Tuning an antibody Fv against a DUF1127 protein

The starting design is an antibody Fv modelled against a mostly helical surface of a DUF1127 domain-containing protein from Rhodobacterales.

Target: MAYANITEHLGHGLTARIRTALDAYKAARTQRAEYRRTVDELSNLSDRELTDLGLGRYDIPEVARRHVYGH

Starting design: VH: QVQLQESGPGLVKPSETLSLTCAVSGYLIRRRTYWGWIRQPPGKGLEWIGSIILDILPEYNPSLKSRVTISVDTSKNQFSLKLSSVTAADTAVYYCAGSKTITVLIGNWGQGTLVTVSS VL: QSVLTQPPSVSAAPGQKVTISCSGSSSNIGRNSVSWYQQLPGTAPKKLIYDNNKRPSGIPDRFSGSKSGTSATLGITGLQTGDEADYYCGTRDGFSRVVFGGGTKLEIK

Predicted complex (target, then binder):
Amino acid sequence: MAYANITEHLGHGLTARIRTALDAYKAARTQRAEYRRTVDELSNLSDRELTDLGLGRYDIPEVARRHVYGH
Amino acid sequence: QVQLQESGPGLVKPSETLSLTCAVSGYLIRRRTYWGWIRQPPGKGLEWIGSIILDILPEYNPSLKSRVTISVDTSKNQFSLKLSSVTAADTAVYYCAGSKTITVLIGNWGQGTLVTVSS
Amino acid sequence: QSVLTQPPSVSAAPGQKVTISCSGSSSNIGRNSVSWYQQLPGTAPKKLIYDNNKRPSGIPDRFSGSKSGTSATLGITGLQTGDEADYYCGTRDGFSRVVFGGGTKLEIK
């Protein structure tokens, strides 16, 4: 009796921790995909197009990082 | 010939969300293009609100960034502006604007629509 | 306040010429090309000059632009009464951000 109640309580806490971890994984995966997409799109621009956006080719990783991660 | 036409309510109450749509004709919204919003309070100058580049990269005026969302609906060939928590200071003519190429800062302007924020 | 500085107004007689200045900084005009927009009374702005000194189709060659250092200039010769408008300079300031001058009202007297 007591072990069943304790096990059920621990099972609920473990299930919540697993869900939280899956949510964090999904968020991180979405950010990585958006980062790669942003880098790819900017990298496909010509040097003139980048200059017209106020961007150098070597600035692309930093701009993509700020766009996706905020820092 | 690219044409831009704004639509949306001309009157918005304080604290509510201003919502506008720009219909683009004569050109399909796609990569390597730039679309955005500019406003002009009556009797005053032009203020860039924000834009979306490559249909994925929104950039906003830092003074408005916390209240602004620009999005694109490629299936309708439209893009939109939402400006939340408006006050009387947001009363302005709102222009949608854009360019077929990134190399032109602003190639085309809509006709503009006056949005008044008033009780 | 506007990021780019323009005189509030300029005036001249028909047939004369004027210049309109646009002063910025190393982060905007110093690095990026300048555009000019004409706004006739009661209308939307339209592209007048782009890429510092290029005219779109339909813009007469009496309109000219130049850029030096962190400043840009719009030149208008052979002034006509139809040129009475507000003129704005614009450029980028950093990635993607667009900044404008405060506008210059041209009066033809």
């Amino acid at each position: 009796m007591a072990y069943a109640n304790i096990t059920e309580h621990l099972g609920h806490g473990l299930t919540a921790r697993i869900r939280t971890a899956l949510d964090a994984y999904k968020a991180a995966r979405t950010q990585r995909a958006e980062y790669r997409r942003t880098v790819d799109e900017l990298s496909n621009l010509s040097d003139r197009e980048l200059t017209d956006l106020g961007l150098g080719r070597y600035d692309i990783p930093e701009v993509a990082r700020r766009h996706v991660y905020g820092h | 010939q690219v044409q831009l036409q704004e639509s949306g309510p001309g009157l918005v109450k304080p604290s509510e969300t201003l919502s506008l749509t720009c219909a683009v004709s004569g050109y399909l919204i796609r990569r390597r293009t730039y679309w955005g919003w500019i406003r002009q309070p009556p009797g005053k100058g032009l203020e860039w609100i924000g834009s979306i580049i490559l249909d994925i990269l929104p950039e906003y005026n830092p003074s408005l960034k916390s209240r602004v969302t620009i999005s694109v609906d490629t299936s309708k060939n439209q893009f939109s502006l939402k400006l939340s928590s408006v006050t009387a200071a947001d009363t302005a003519v709102y222009y949608c604007a854009g360019s077929k190429t990134i190399t032109v800062l602003i190639g085309n302007w809509g006709q503009g629509t006056l949005v008044t924020v008033s009780s | 306040q506007s990021v780019l500085t323009q005189p509030p107004s300029v005036s001249a007689a028909p047939g004369q010429k004027v210049t309109i200045s646009c002063s910025g900084s190393s982060s905007n005009i110093g690095r990026n090309s300048v555009s000019w927009y004409q706004q006739l009374p009661g209308t939307a702005p339209k592209k007048l000059i782009y890429d510092n000194n290029k005219r779109p189709s339909g813009i007469p060659d009496r309109f000219s632009g130049s850029k030096s250092g962190t400043s840009a200039t719009l030149g208008i010769t052979g002034l006509q009464t139809g040129d009475e408008a507000d003129y704005y300079c614009g450029t980028r300031d950093g990635f993607s951000r667009v900044v404008f001058g405060g506008g210059t009202k041209l009066e033809i007297k």

HC and LC mark the binder's heavy and light chains, each numbered sequentially. At the center, HC Ile53, HC Ile102, LC Arg92 and LC Phe95 gather around target Leu53, while HC Leu57 rests against target Thr38, Leu42 and His67. Salt bridges join HC Arg31 to target Glu41, HC Arg32 to target Glu49, HC Asp55 to target Arg37, and LC Asp51 to target Arg48.

Every structure and outcome here comes from computer prediction, with nothing measured in an assay. Each mutant is compared with the parent, the best design up to that point.

1. HC Asp55 pairs with target Arg37, HC Ile102 touches target Leu45 and Leu53, and LC Asn32 grazes target Thr51 and Gly54. Would HC Asp55Asn + HC Ile102Val + LC Asn32Asp be a gain or a loss for binding? A predicted loss. No reliable pose emerges, though removing a charge pair and trimming a hydrophobic contact could both contribute.

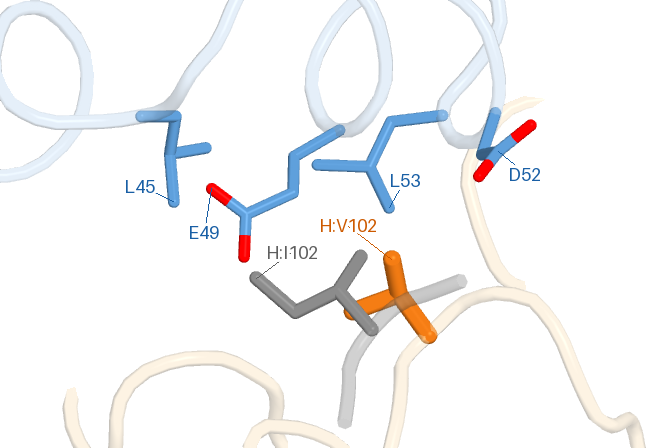
HC Ile102Val, with the old side chain gray, the new one orange, and target Leu45, Glu49, Asp52 and Leu53 blue. Dashes in these pictures mark polar contacts in a single prediction; the text follows the consensus of the predictions, so the two can differ.

2. HC Arg32 engages target Asn44, Leu45 and Glu49, and HC Leu57 covers target Leu42. LC Arg92 bonds to target Asp52's backbone, and LC Gly94 skims target Leu53. Is HC Arg32His + HC Leu57Ser + LC Arg92Lys + LC Gly94Ser an improvement? No, it is modelled as a step backward. Its placement is uncertain, but a lost salt bridge and less nonpolar surface are plausible costs.

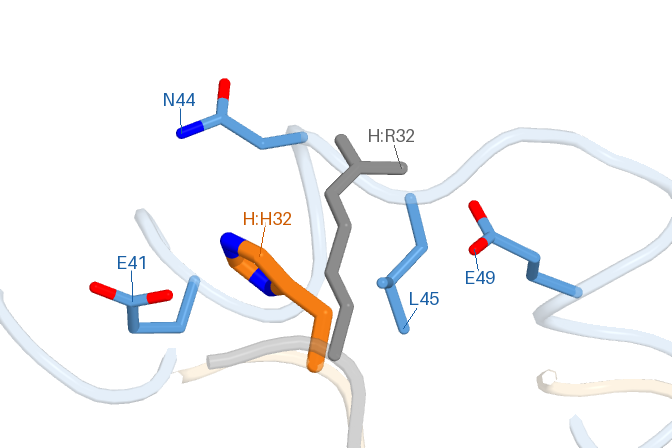
HC Arg32His on the parent's pose, with target Glu41, Asn44, Leu45 and Glu49.

3. HC Thr103 lies against target Glu49 and Asp52, and LC Asn32 brushes target Thr51. Is predicted binding better after HC Thr103Tyr + LC Asn32Leu, or not? It is worse. Tyrosine may be too bulky here, although without a dependable pose that remains a guess.

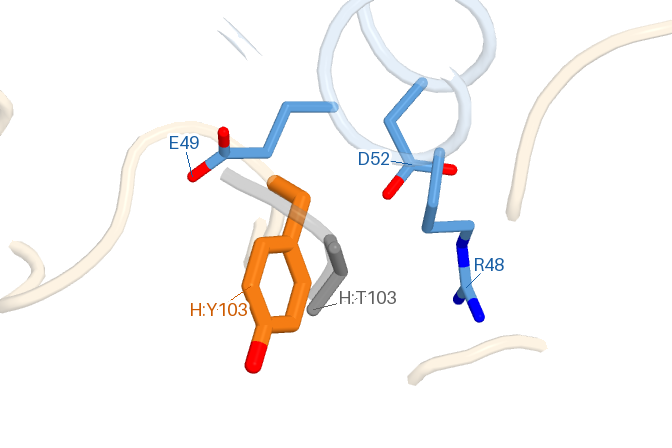
HC Thr103Tyr beside target Arg48, Glu49 and Asp52.

4. LC Phe95 sits against target Leu53, Leu55 and Val63. How does LC Phe95Tyr affect recognition of the target? Predicted recognition suffers, and no convincing pose is found. The only addition is a hydroxyl, which suggests that this nonpolar patch accommodates its polarity or length poorly.

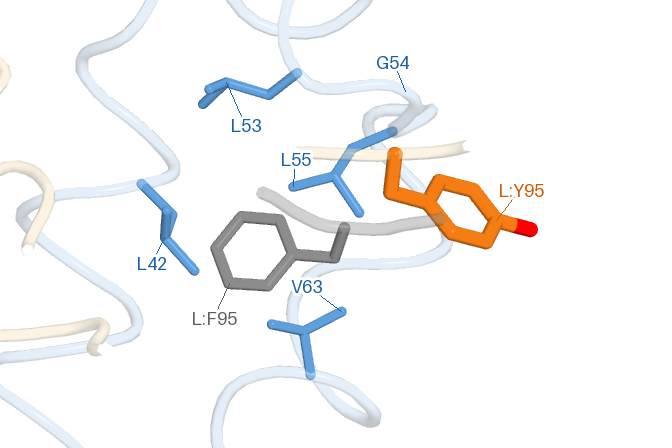
LC Phe95Tyr among target Leu42, Leu53, Leu55 and Val63.

5. HC Arg32 and HC Thr103 both meet target Glu49, while LC Phe95 covers the patch around target Leu55. Would HC Arg32Tyr + HC Thr103Arg + LC Phe95Val be a gain or a loss? A computed loss, with the new contacts unresolved. Tyrosine cannot keep the salt bridge and valine probably underfills the patch, but the blame cannot be divided.

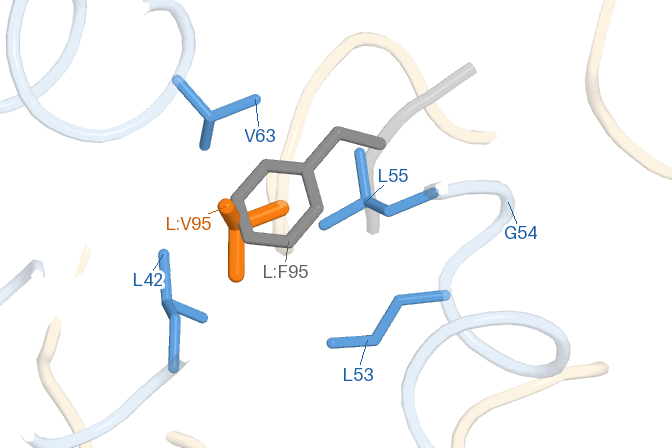
LC Phe95Val facing target Leu53, Leu55 and Val63.

6. HC Asp55 and LC Asp51 pair with target Arg37 and Arg48 respectively, and LC Arg31 just reaches target Gly54. Does HC Asp55Arg + LC Arg31Leu + LC Asp51Asn improve on the parent? No, predicted binding falls. The pose is unclear, but both target arginines lose acidic partners, and one may now face a repelling charge.

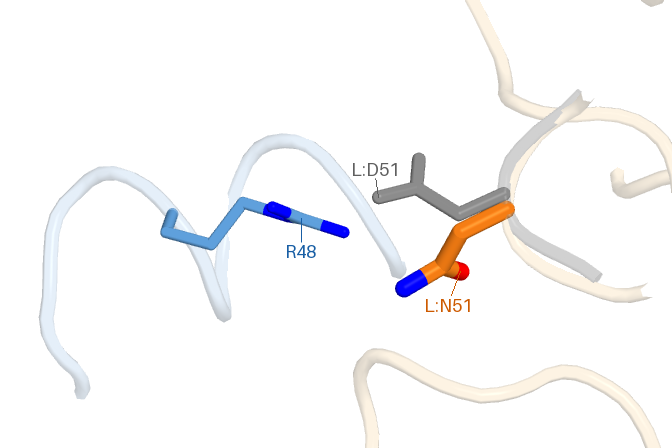
LC Asp51Asn on the parent's pose, with target Arg48.

7. LC Ser96 shares a main-chain hydrogen bond with target Leu53. Is binding better after LC Ser96Ala, or not? Better, in the prediction, and this mutant becomes the parent. Alanine keeps the bond, which needs no side chain. The contacts do not explain the gain, though shedding a hydroxyl near a leucine may help.

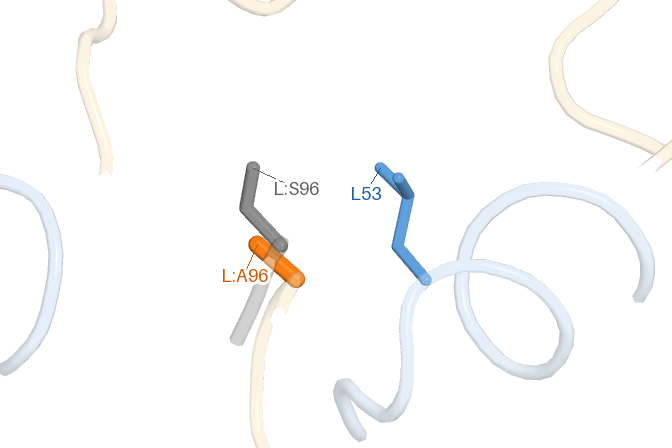
LC Ser96Ala next to target Leu53.

8. HC Ile53 touches target Leu53, and LC Phe95 spans target Leu53, Leu55 and Val63. What does HC Ile53Leu + LC Phe95Leu do to recognition? Modelled recognition suffers. HC Leu53 keeps its contact, but LC Leu95 misses target Val63. LC Ala96 loses its hydrogen bond and HC Ile102 leaves target Glu49, although LC Arg31 gains a bond to target Gly54. Leucine may be too small to replace the ring.

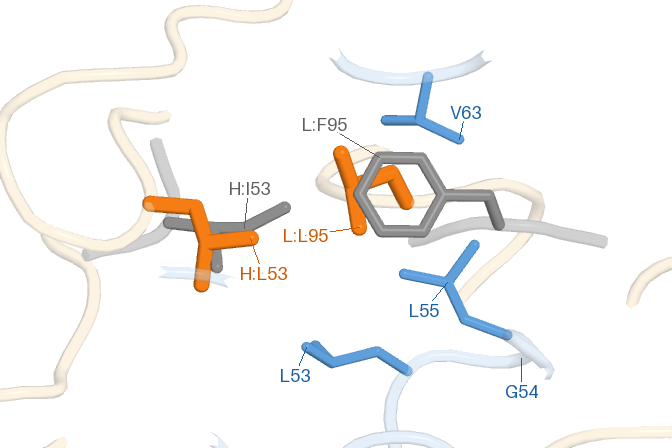
LC Phe95Leu + HC Ile53Leu with target Leu53, Gly54, Leu55 and Val63.

9. HC Leu54 and HC Ile56 lean on target Glu41, while LC Arg92 and LC Phe95 meet target Leu53. Would HC Leu54Glu + HC Ile56Val + LC Arg92Gly + LC Phe95Glu be a gain or a loss? A large predicted loss, with no trustworthy pose. One new carboxylate would sit near a target acid and the other on a hydrophobic patch, both probably unfavorable.

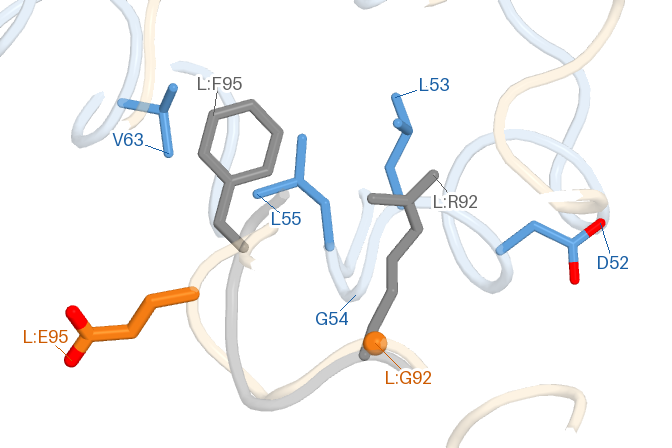
LC Phe95Glu + LC Arg92Gly on the parent's pose, with target Asp52, Leu53, Leu55 and Val63.

10. HC Ile56 touches target Arg37 and Glu41, HC Leu57 covers target Thr38, Leu42 and His67, and HC Pro58 grazes that histidine. LC Arg92 bonds to target Asp52's backbone. Is HC Ile56His + HC Leu57Ile + HC Pro58Thr + LC Arg92Ile an improvement? Yes, a computed improvement, and all four swaps carry forward. HC His56 hydrogen-bonds to target Glu34 and Glu41, HC Ile57 keeps leucine's contacts, and HC Tyr34 now meets target Leu53. HC Thr58 and LC Ile92 make only glancing contact. Histidine's bonds to the acids may outweigh the arginine's lost bond, but no swap is tested alone.

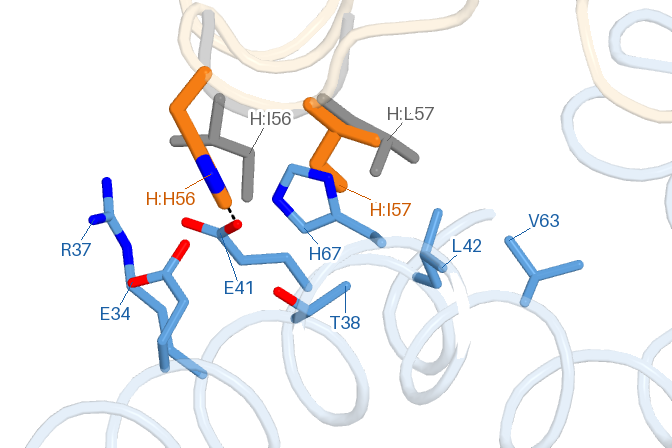
HC Ile56His + HC Leu57Ile with target Glu34, Arg37, Thr38, Glu41, Leu42 and His67.

11. HC Leu54 touches target Glu41, HC Asp55 now only brushes target Arg37, HC Ile57 covers target Leu42, and HC Thr103 meets target Asp52. Is binding better after HC Leu54Ile + HC Asp55Glu + HC Ile57Arg + HC Thr103Glu, or not? It is predicted to be far worse. The mutant cannot be placed reliably; a charge in a nonpolar site and an acid beside target Asp52 are likely liabilities.

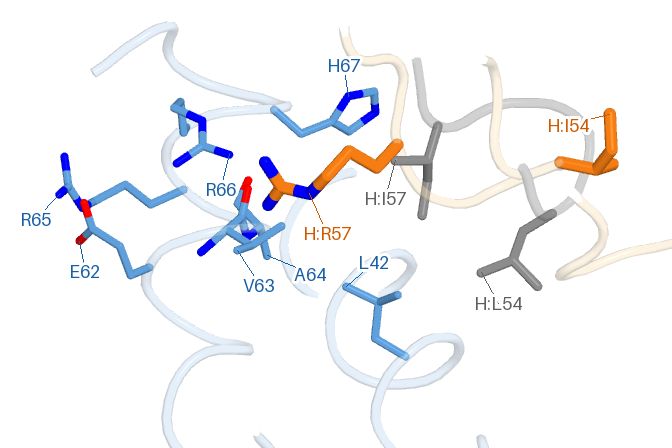
HC Ile57Arg + HC Leu54Ile on the parent's pose, with target Leu42, Val63, Arg66 and His67.

12. HC Thr101 has no consistent contact, while HC Ile102 lies across target Leu45, Glu49 and Leu53. How does HC Thr101Glu + HC Ile102Tyr affect recognition? Predicted recognition improves, and both swaps join the parent. HC Tyr102 keeps those contacts and adds target Asp52, which HC Thr103 releases. HC Glu101 finds no steady partner, so the ring's broader coverage is the likelier, though unproven, cause.

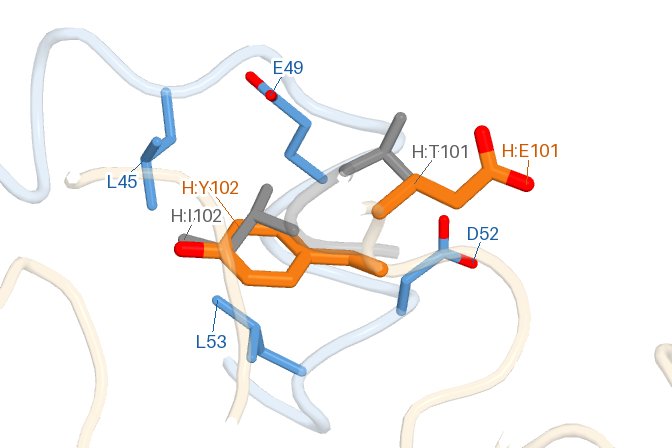
HC Ile102Tyr + HC Thr101Glu with target Leu45, Glu49, Asp52 and Leu53.

13. HC Arg32 holds target Asn44, Leu45 and Glu49, and LC Phe95 covers target Leu53, Leu55 and Val63. Would HC Arg32Tyr + LC Phe95Leu be a gain or a loss? A large modelled loss. HC Tyr32 hydrogen-bonds to target Glu49 in place of the salt bridge, and LC Leu95 leaves both leucines to touch target Asp59, Glu62, Val63 and Arg66. HC Arg31 also loses target Glu41, suggesting that the binder slides off its anchors.

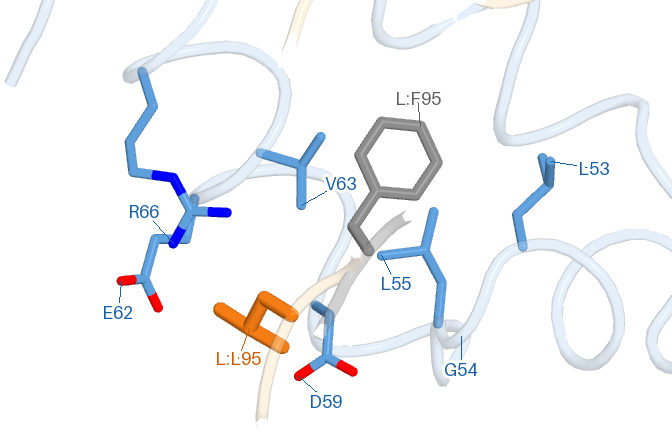
LC Phe95Leu with target Leu53, Leu55, Asp59, Glu62, Val63 and Arg66.

14. HC Leu54 meets target Glu41, HC Ile57 covers target Leu42, LC Asn32 skims target Thr51, and LC Asp51 pairs with target Arg48. Does HC Leu54Phe + HC Ile57Asn + LC Asn32Asp + LC Asp51Ser improve on the parent? No, the prediction is a long step backward. No clear pose remains, perhaps because hydrophobic packing and a salt bridge go together.

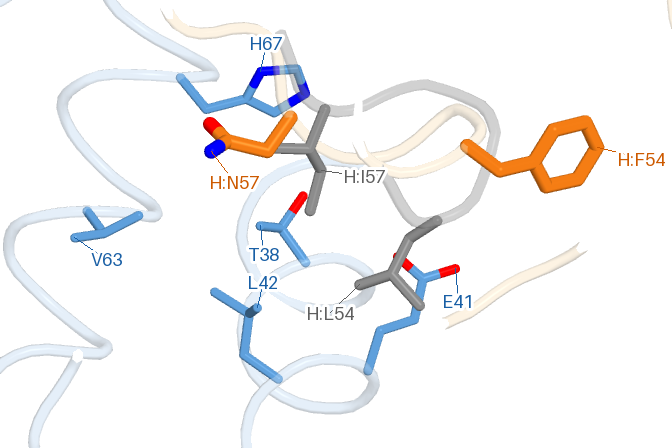
HC Ile57Asn + HC Leu54Phe on the parent's pose, with target Thr38, Glu41, Leu42 and His67.

15. HC Leu105 touches target Leu53, while HC Ile106 and LC Arg31 have no lasting contact. Is binding better after HC Leu105Arg + HC Ile106Leu + LC Arg31Lys, or not? Better, as computed, and all three swaps are kept. HC Arg105 hydrogen-bonds to target Asp52's backbone, and HC Thr103 gains bonds to the same residue. The other two swapped residues still lack steady contacts, so this polar network probably explains the gain.

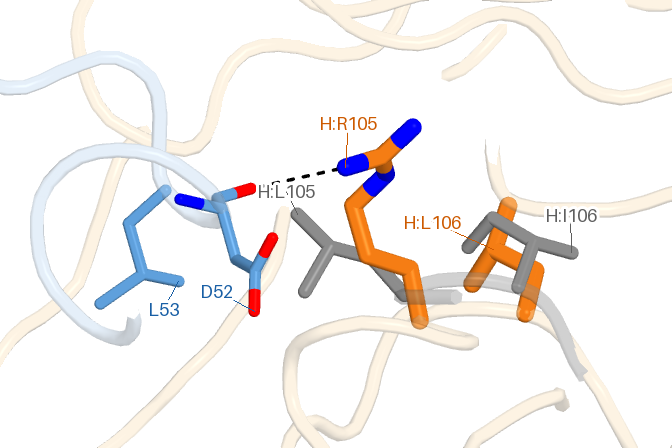
HC Leu105Arg + HC Ile106Leu with target Asp52 and Leu53.

16. HC Arg32 bonds to target Asn44's backbone and pairs with target Glu49, while HC Ile53 touches target Leu53. What does HC Arg32Lys + HC Ile53Val do to recognition? Predicted recognition looks essentially the same, so the parent stays. Lysine drops the backbone bond but keeps the salt bridge and packing, and valine only grazes target Leu53. Positive charge may be what matters most at HC position 32.

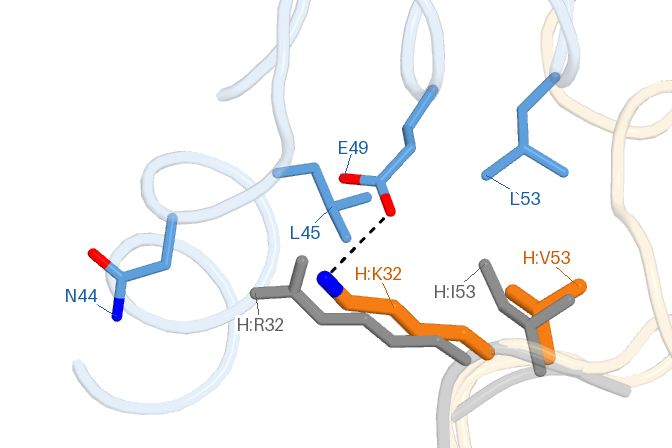
HC Arg32Lys + HC Ile53Val with target Asn44, Leu45, Glu49 and Leu53.

17. HC Glu59 forms a salt bridge with target Arg66. Would HC Glu59Ser be a gain or a loss? Neither, by prediction, and the parent is retained. Serine has no stable partner, and LC Phe95 loses contact with target Leu53. The contacts leave the tie unexplained, though a salt bridge exposed to water often contributes little.

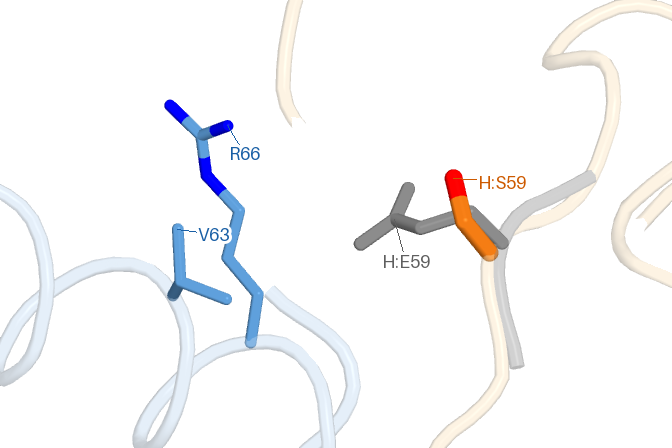
HC Glu59Ser near target Val63 and Arg66.

18. HC Arg105 bonds to target Asp52's backbone, and LC Gly94 brushes target Leu53 and Gly54. Is HC Arg105Val + LC Gly94Thr an improvement? No, predicted binding is far worse. HC Val105 loses touch with the target, HC Thr103 drops a bond to target Asp52, and LC Thr94 remains marginal. The weakened network is the likely cause, though replacing glycine could also strain its loop.

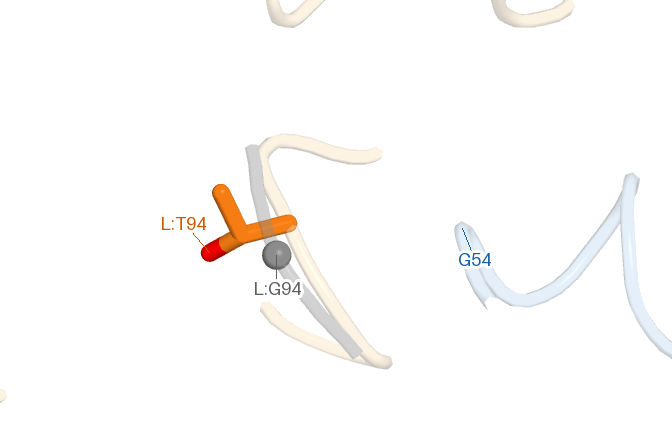
LC Gly94Thr beside target Gly54.

The best design is mutant 15, which is predicted to bind far better than the start, with moderate confidence in its interface. It combines the swaps of mutants 7, 10, 12 and 15.

Final design: VH: QVQLQESGPGLVKPSETLSLTCAVSGYLIRRRTYWGWIRQPPGKGLEWIGSIILDHITEYNPSLKSRVTISVDTSKNQFSLKLSSVTAADTAVYYCAGSKEYTVRLGNWGQGTLVTVSS VL: QSVLTQPPSVSAAPGQKVTISCSGSSSNIGKNSVSWYQQLPGTAPKKLIYDNNKRPSGIPDRFSGSKSGTSATLGITGLQTGDEADYYCGTIDGFARVVFGGGTKLEIK

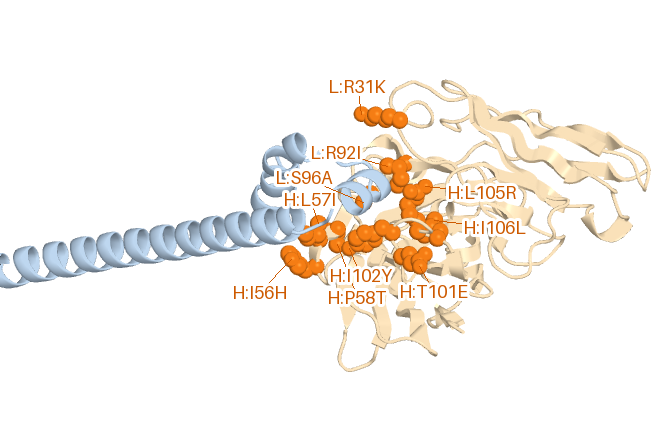
The final complex, with the target pale blue, the binder pale orange, and side chains that differ from the start as orange spheres.

The predictions favor a binder that covers this target's hydrophobic patches and offers polar partners to the acids around them. That means phenylalanine at LC 95 over target Leu53, Leu55 and Val63, leucine or isoleucine at HC 57 against target Leu42, and tyrosine at HC 102 across target Leu45 and Leu53. Alanine is preferred to serine at LC 96.

Among polar contacts, they favor histidine at HC 56 for target Glu34 and Glu41, arginine or lysine at HC 32 for target Glu49, and HC Thr103 with HC Arg105 for target Asp52. The best design also keeps HC Arg31 paired with target Glu41 and LC Asp51 with target Arg48, while the salt bridge from HC Glu59 appears dispensable.

They disfavor smaller or more polar residues at LC 95, polar or charged ones at HC 57, bulky or charged ones at HC 103, and loss of charge at HC 32 or LC 51. Only LC Phe95Tyr, LC Ser96Ala and HC Glu59Ser are tested alone, so the other preferences are inferred from combined swaps.